# Nanobody variants against a DUF4926 domain-containing protein

The target is a DUF4926 domain-containing protein.

Target sequence: MTEEDPKQEHSDFAGEFTEDGVTVLVDIFRPAGSTGGWSLEVIDQDEGLTVWEELFATDREAYEEFLATVERDGIRSFLEEPETPLH

Starting nanobody, numbered sequentially along the chain: DVQLVESGGGLVQPGGSLRLSCAASGRTDSNLLMGWFRQAPGKEREFIGAILISRGGIYYAVSEKGRFTISRDNSKNTLYLQMNSLRPEDTAVYYCAANKGRIRITSAGYYDYWGQGTLVTVSS

Predicted starting complex, target first:
């Protein structure tokens, strides 16, 4: 019994992000009308979906976490399986 | 540390239904992401779907629309997979998997915690 449903509010920070020839879709959203935290998800070109379990207090903080992930792990970390030991 | 135990597998006829359960225990908190995978003989593990416990989002693989439903019991950290209209090609070992924090939910290699699997056989 699924009700159709809560509309989502999407942050102005959401959108495509391209680095090193890789493009991902960054989505930052919460239920419409909510004053709660924001969700962060990244969709890659191979139909992979990366999610963060935590909610972020602001949409800017969610986006900053995305940017920190790119800096720390590289944008290709969204595409590849961890522990792929190829040199 | 999270421990996962699947149950509910067995022999079922084509067209039948089966509900699998995955009980999570140990250091389980509201930030746990849980998912279902399956592996048929000779094939790679295949993503079925996942749920984010903290915010309730439910995600399904594109290929599994319409026959499988993921749900959970909030009070017991238990994940369910309801499988309907089963076909012989659904025969596989079904695995529950979990992780905390950021994860590429469609890729088995991103999950740190796995159950031992439960066998589902769909045959006459």

All structures and binding outcomes here are computed predictions, not measurements.

## G57R and R102I

Q: What happens when the starting nanobody takes G57R in CDR2 together with R102I in CDR3?

A: The pair is predicted to be tolerated, with no clear gain, so the starting design remains the parent. In effect, a positive charge moves from one binder loop to another. Neither design can be placed reliably on the target, so there are no contacts to interpret.

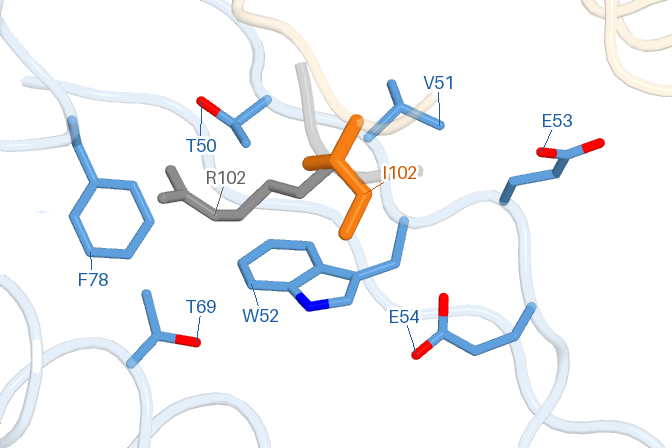
The R102I site, with the old side chain in gray, the new one in orange, and target residues including Thr50, Trp52 and Thr69 in blue. Throughout, dashed lines are the polar contacts of just the one model drawn; the text follows the consensus of the predictions, so the two can differ.

## R102I

Q: How does R102I fare by itself?

A: It underperforms in silico and is dropped. Isoleucine replaces a long, charged side chain with a short, branched hydrocarbon, and the binding geometry stays uncertain. Comparison with the previous variant suggests that binder Arg57 offsets this cost when the two are combined.

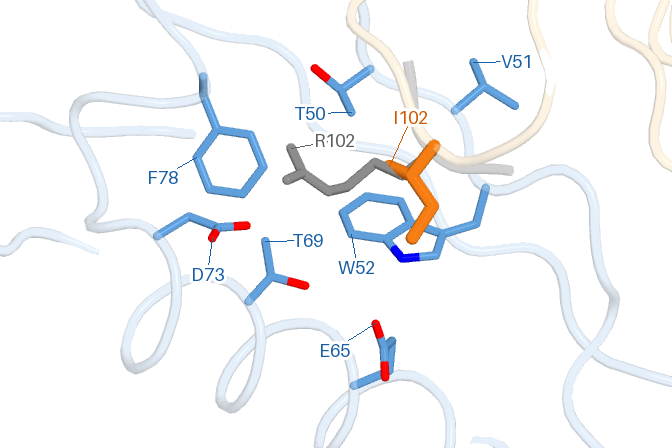
R102I, shown with target residues including Trp52, Thr69 and Asp73.

## R102F

Q: What does an aromatic ring at the same position, R102F, do?

A: Predicted affinity falls, and the parent stays. There is still no dependable model of the complex, but two differently shaped hydrophobic residues both do worse than arginine. That suggests binder position 102 benefits from charge or polar reach.

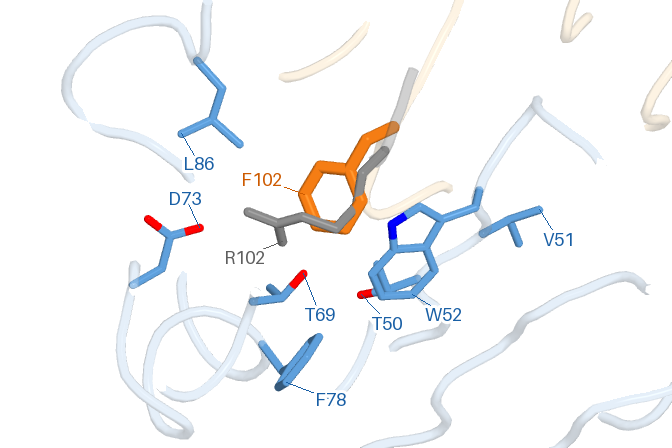
R102F, with target residues including Trp52, Asp73 and Phe78.

## L32K and L33I

Q: How does the design respond to L32K and L33I in CDR1?

A: The modelled interaction is essentially unchanged, and neither mutation is kept. One adds a positive charge to the binder, while the other only shifts the branch point of a hydrophobic side chain. With the binding mode unresolved, neither can be tied to a contact.

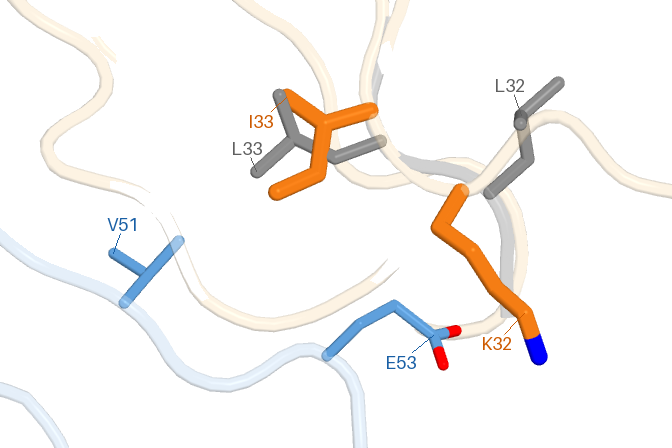
L32K and L33I, shown with target Val51 and Glu53.

## G109L

Q: What follows from giving a CDR3 glycine a side chain through G109L?

A: Predicted affinity holds about level, so the parent is retained. Leucine adds bulk and restricts the backbone, apparently at little net cost or benefit. The nanobody still has no well-defined position on the target.

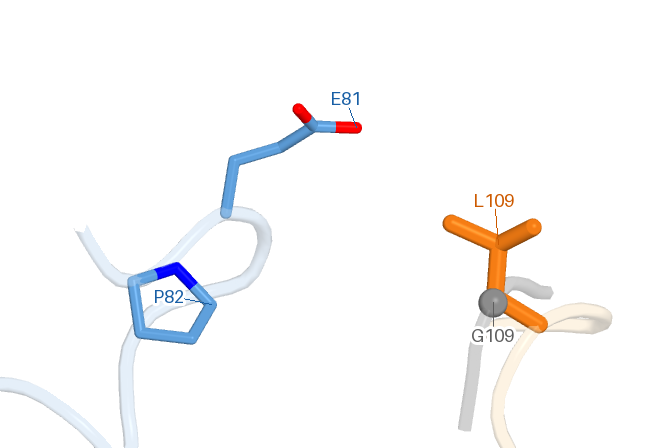
G109L, shown with target Glu81 and Pro82.

## R55I and R104W

Q: What is the effect of replacing two arginines, with R55I in CDR2 and R104W in CDR3?

A: The combination is predicted to be damaging and is discarded. Losing two positive charges may reduce attraction to this acidic target. No trustworthy structure supports that reading, however, and the cost cannot be assigned to either mutation.

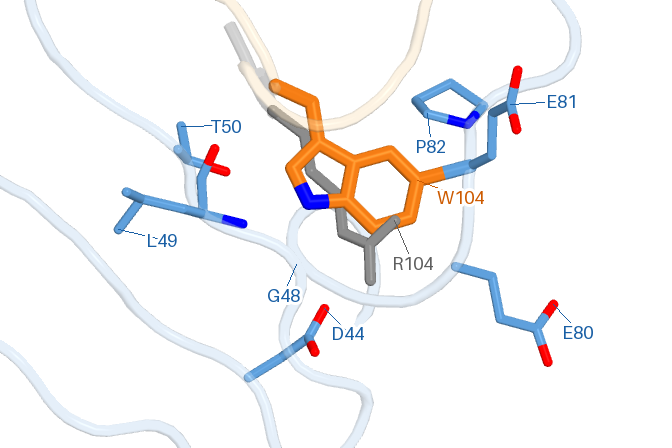
The R104W site, with target residues including Asp44, Gly48 and Glu80.

## I105T

Q: How does I105T in CDR3 compare with the parent?

A: The modelled interaction gets weaker, so binder Ile105 stays. Threonine keeps the branched shape but is smaller and more polar. Lost hydrophobic surface is a plausible cause, though neither complex is modelled firmly enough to show it.

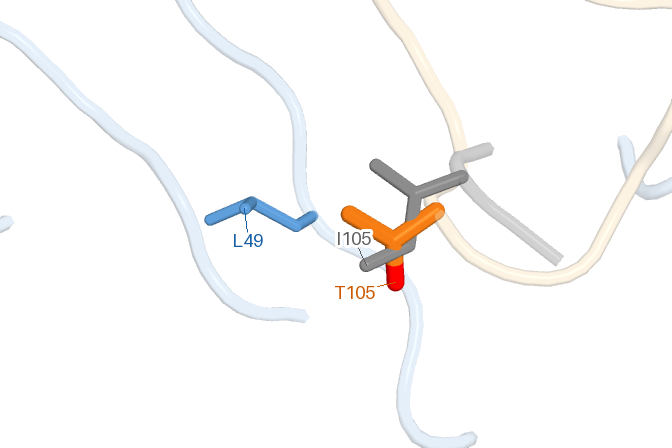
I105T with target Leu49, the old binder laid onto the new pose.

## N31Y and L33K

Q: What comes of pairing N31Y with L33K in CDR1?

A: This variant underperforms in silico and is set aside. Binder position 31 gains a large ring, and position 33 trades a hydrophobic side chain for a charged one. Either could be responsible, and the uncertain geometry cannot distinguish them.

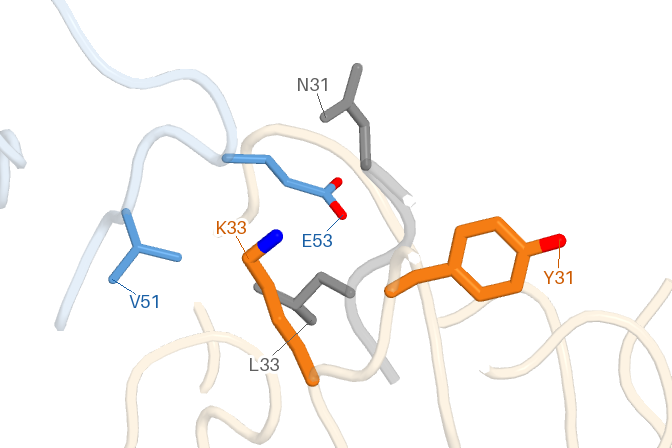
N31Y and L33K, shown with target Val51 and Glu53.

## T106R

Q: What happens when T106R puts another arginine into CDR3?

A: The modelled interface improves, and this variant becomes the parent. The nanobody now adopts a well-defined position, yet its Arg106 only grazes target Glu47 and Leu49. Such light contact does not explain the gain, which may instead reflect longer-range attraction to the acidic surface.

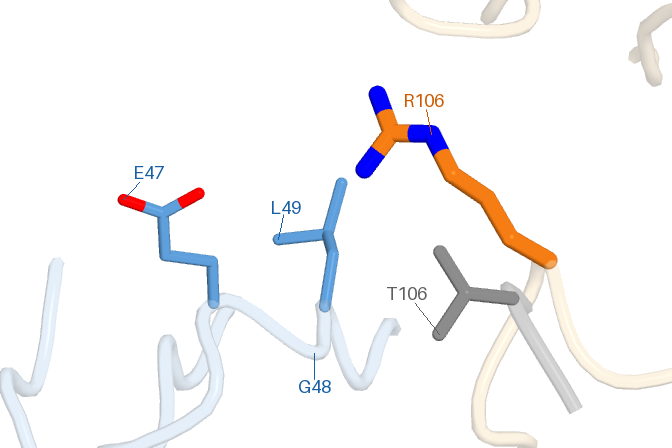
T106R, shown with target Glu47, Gly48 and Leu49.

## R102G

Q: With Arg106 in place, how does the binder respond to R102G?

A: Predicted affinity falls sharply, and the mutation is rejected. In the parent, binder Arg102 lies against target Thr50, Trp52 and Thr69 and forms a salt bridge with Asp73, despite the like charge of target Arg72 nearby. Glycine can supply neither packing nor charge, and the variant loses its reliable placement. Together with the isoleucine and phenylalanine results, this suggests that the site suits a long side chain with a positive tip.

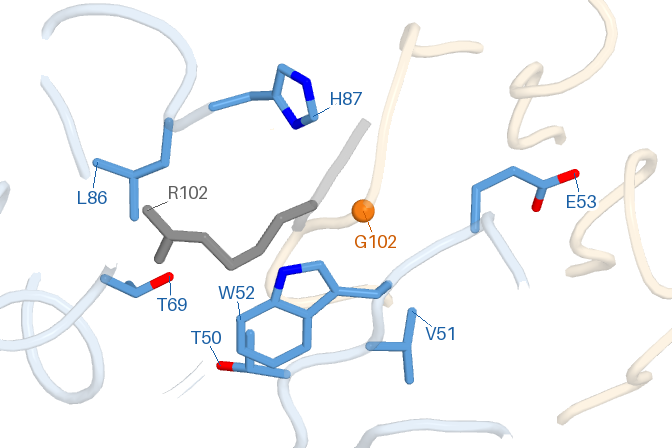
R102G laid onto the earlier design's pose, with target residues including Thr50, Trp52 and Thr69.

## Y110H

Q: What does the smaller ring introduced by Y110H do in CDR3?

A: It is predicted to be advantageous and is carried forward. Binder Tyr110 hydrogen-bonds to the backbone of target Glu80 and rests against Glu80 and Pro82, whereas histidine merely brushes target Ser77.

Meanwhile, binder Arg104 gains packing against target Leu79 and Glu80 and a salt bridge with Glu80, while binder Arg55 loses its packing against target Ser39. The smaller ring may leave this target loop free to engage Arg104, so a residue can give up contacts and still benefit the whole.

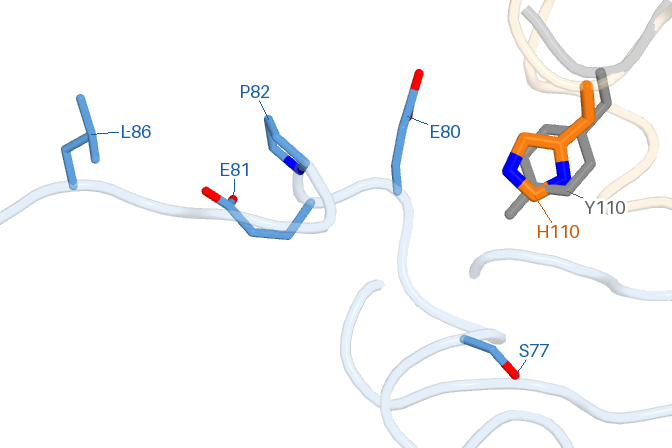
Y110H, with target residues including Ser77, Glu80 and Pro82.

## G57R

Q: How does G57R alone fare in the parent carrying T106R and Y110H?

A: The modelled interface deteriorates, so binder Gly57 stays. Glycine makes no lasting target contact, while arginine packs against target Phe29 and forms a salt bridge with Glu41. However, binder Arg55 loses its own bridge to that glutamate. It gains a hydrogen bond to the backbone of target Glu53, but the backbone of binder Ile53 loses its bond to Glu53. The new arginine appears to compete for an acid that already has a partner.

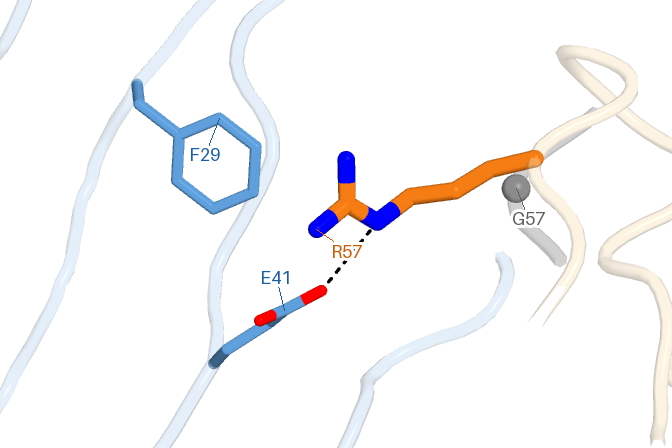
G57R, shown with target Phe29 and Glu41.

## L33F and S54G

Q: What results from combining L33F in CDR1 with S54G in CDR2?

A: Predicted affinity rises, and both mutations join the parent. Binder Leu33 only skims target Val51 and Glu53, whereas the broader Phe33 packs against both. Binder Gly54 gives up the hydrogen bond that serine makes to Glu53.

Target Glu53 also changes partners: it gains hydrogen bonds with binder Asn31 and the Arg102 backbone, and loses the one with the Ile53 backbone. Binder Arg55 loses its salt bridge to target Glu41, and Arg102 its packing against target Thr69. Better fit around Glu53 may outweigh these losses, but neither mutation can be credited alone.

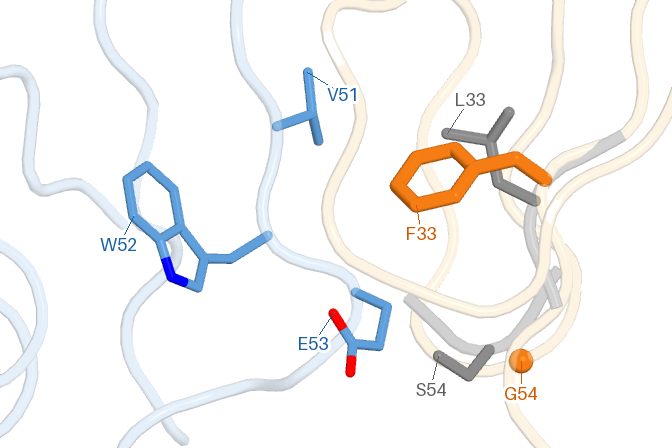
L33F and S54G, shown with target Val51, Trp52 and Glu53.

## G57R in the Phe33 and Gly54 background

Q: What does G57R do once the parent includes L33F and S54G?

A: Here it is predicted to be tolerated, without enough benefit to be kept. Where glycine has no stable contact, binder Arg57 forms salt bridges with target Asp5 and Glu41 and leans on Phe29. In exchange, binder Asn31 loses its hydrogen bond to target Glu53, and binder Arg55 loses its packing there. This parent has no Arg55 salt bridge to displace, which may explain why the earlier penalty disappears.

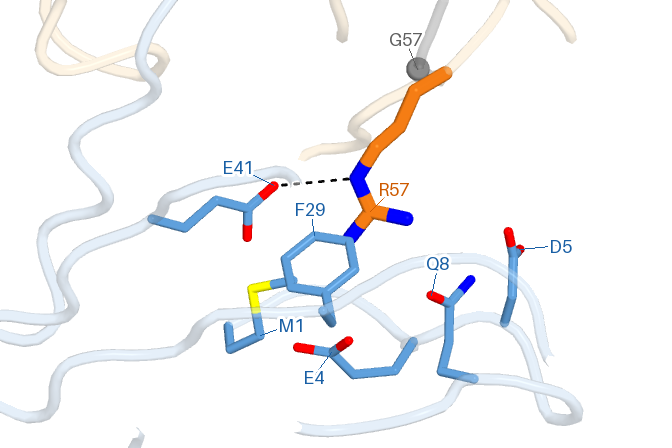
G57R, with target residues including Asp5, Phe29 and Glu41.

## R104S

Q: How does R104S in CDR3 affect the design?

A: The modelled interaction gets much weaker, and the parent stands. Binder Arg104 forms salt bridges with target Asp44 and Glu80, packs against Gly48 and Glu80, and hydrogen-bonds to the Phe78 backbone. Serine, short and neutral, scarcely reaches target Leu49 and Thr50.

Binder Ser107 also loses its hydrogen bond to target Glu80, and binder Arg55 its packing against target Glu53. New contacts from binder Arg102 to target Thr69 and binder Arg106 to target Leu49 do not compensate. Arginine's length and charge probably make it an anchor between the acids.

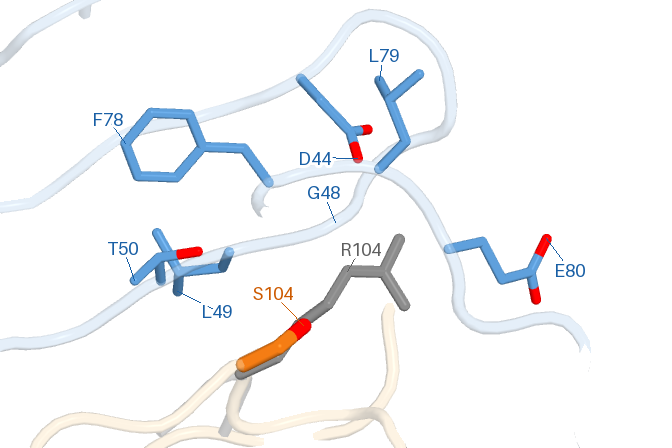
R104S, with target residues including Asp44, Phe78 and Glu80.

## G57R and R106T

Q: What happens when G57R is combined with the reversion R106T?

A: The variant underperforms in silico, and neither mutation is adopted. Binder Arg57 again meets target Phe29 and Glu41, while the Asn31 hydrogen bond and Arg55 packing at target Glu53 are again lost. Binder position 106 swaps faint contact with target Glu47 and Leu49 for faint contact with Gly48 and Leu49. Because G57R alone is neutral in this parent, the decline points to R106T. Net charge is unchanged, so the location of the charge seems to matter.

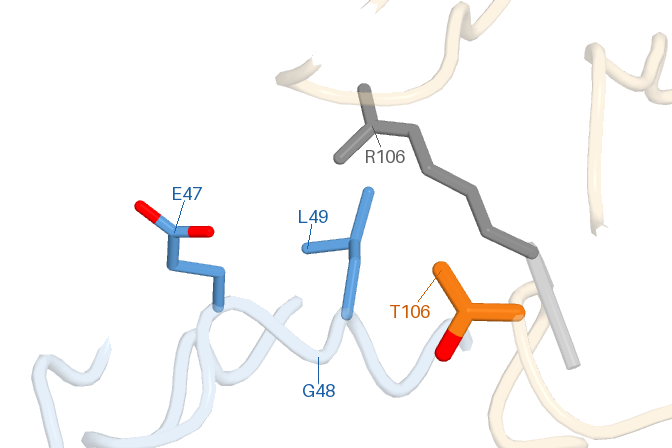
The R106T site, shown with target Glu47, Gly48 and Leu49.

## The resulting design

The best design carries L33F, S54G, T106R and Y110H. It far outperforms the starting nanobody in silico, and its interface is modelled with confidence.

Final sequence: DVQLVESGGGLVQPGGSLRLSCAASGRTDSNLFMGWFRQAPGKEREFIGAILIGRGGIYYAVSEKGRFTISRDNSKNTLYLQMNSLRPEDTAVYYCAANKGRIRIRSAGHYDYWGQGTLVTVSS

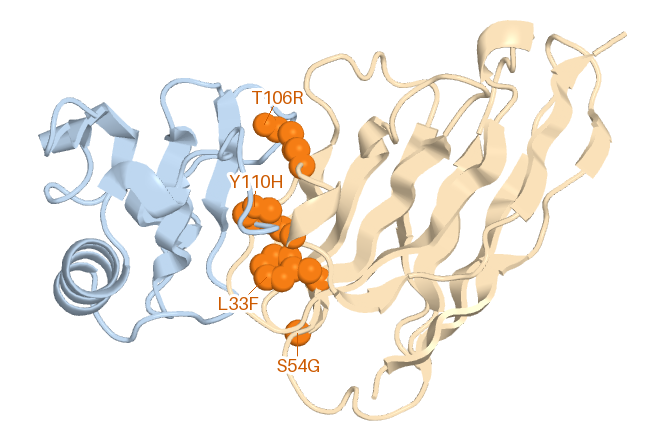
The whole final complex, with the target in pale blue, the binder in pale orange, and side chains that differ from the start as orange spheres.

## What this target wants from a binder

The predictions favor a positively charged CDR3 lying along a target strand. Binder Ile103 and Ile105 make backbone hydrogen bonds with target Val51 and Leu49, respectively, and position 105 prefers hydrophobic isoleucine to threonine. Arginines appear to anchor this stretch, with binder Arg102 reaching target Asp73 and binder Arg104 bridging target Asp44 and Glu80. Binder Ser107 adds a hydrogen bond to Glu80. Arginine at 106 and histidine at 110 are also favored, despite little direct contact.

In the other binder loops, the predictions favor aromatic Phe33 together with Gly54. Binder Asn31, Phe33, Leu52 and Arg55 gather around target Glu53, while binder Tyr59 hydrogen-bonds to target Glu41 and covers Leu49 and Val51.

The predictions argue most strongly against shortening binder Arg102 or Arg104, and also against hydrophobic replacements at 102. They do not reward positive charge everywhere: arginine at binder position 57 makes new salt bridges but costs neighboring contacts, and no variant carrying it beats its parent.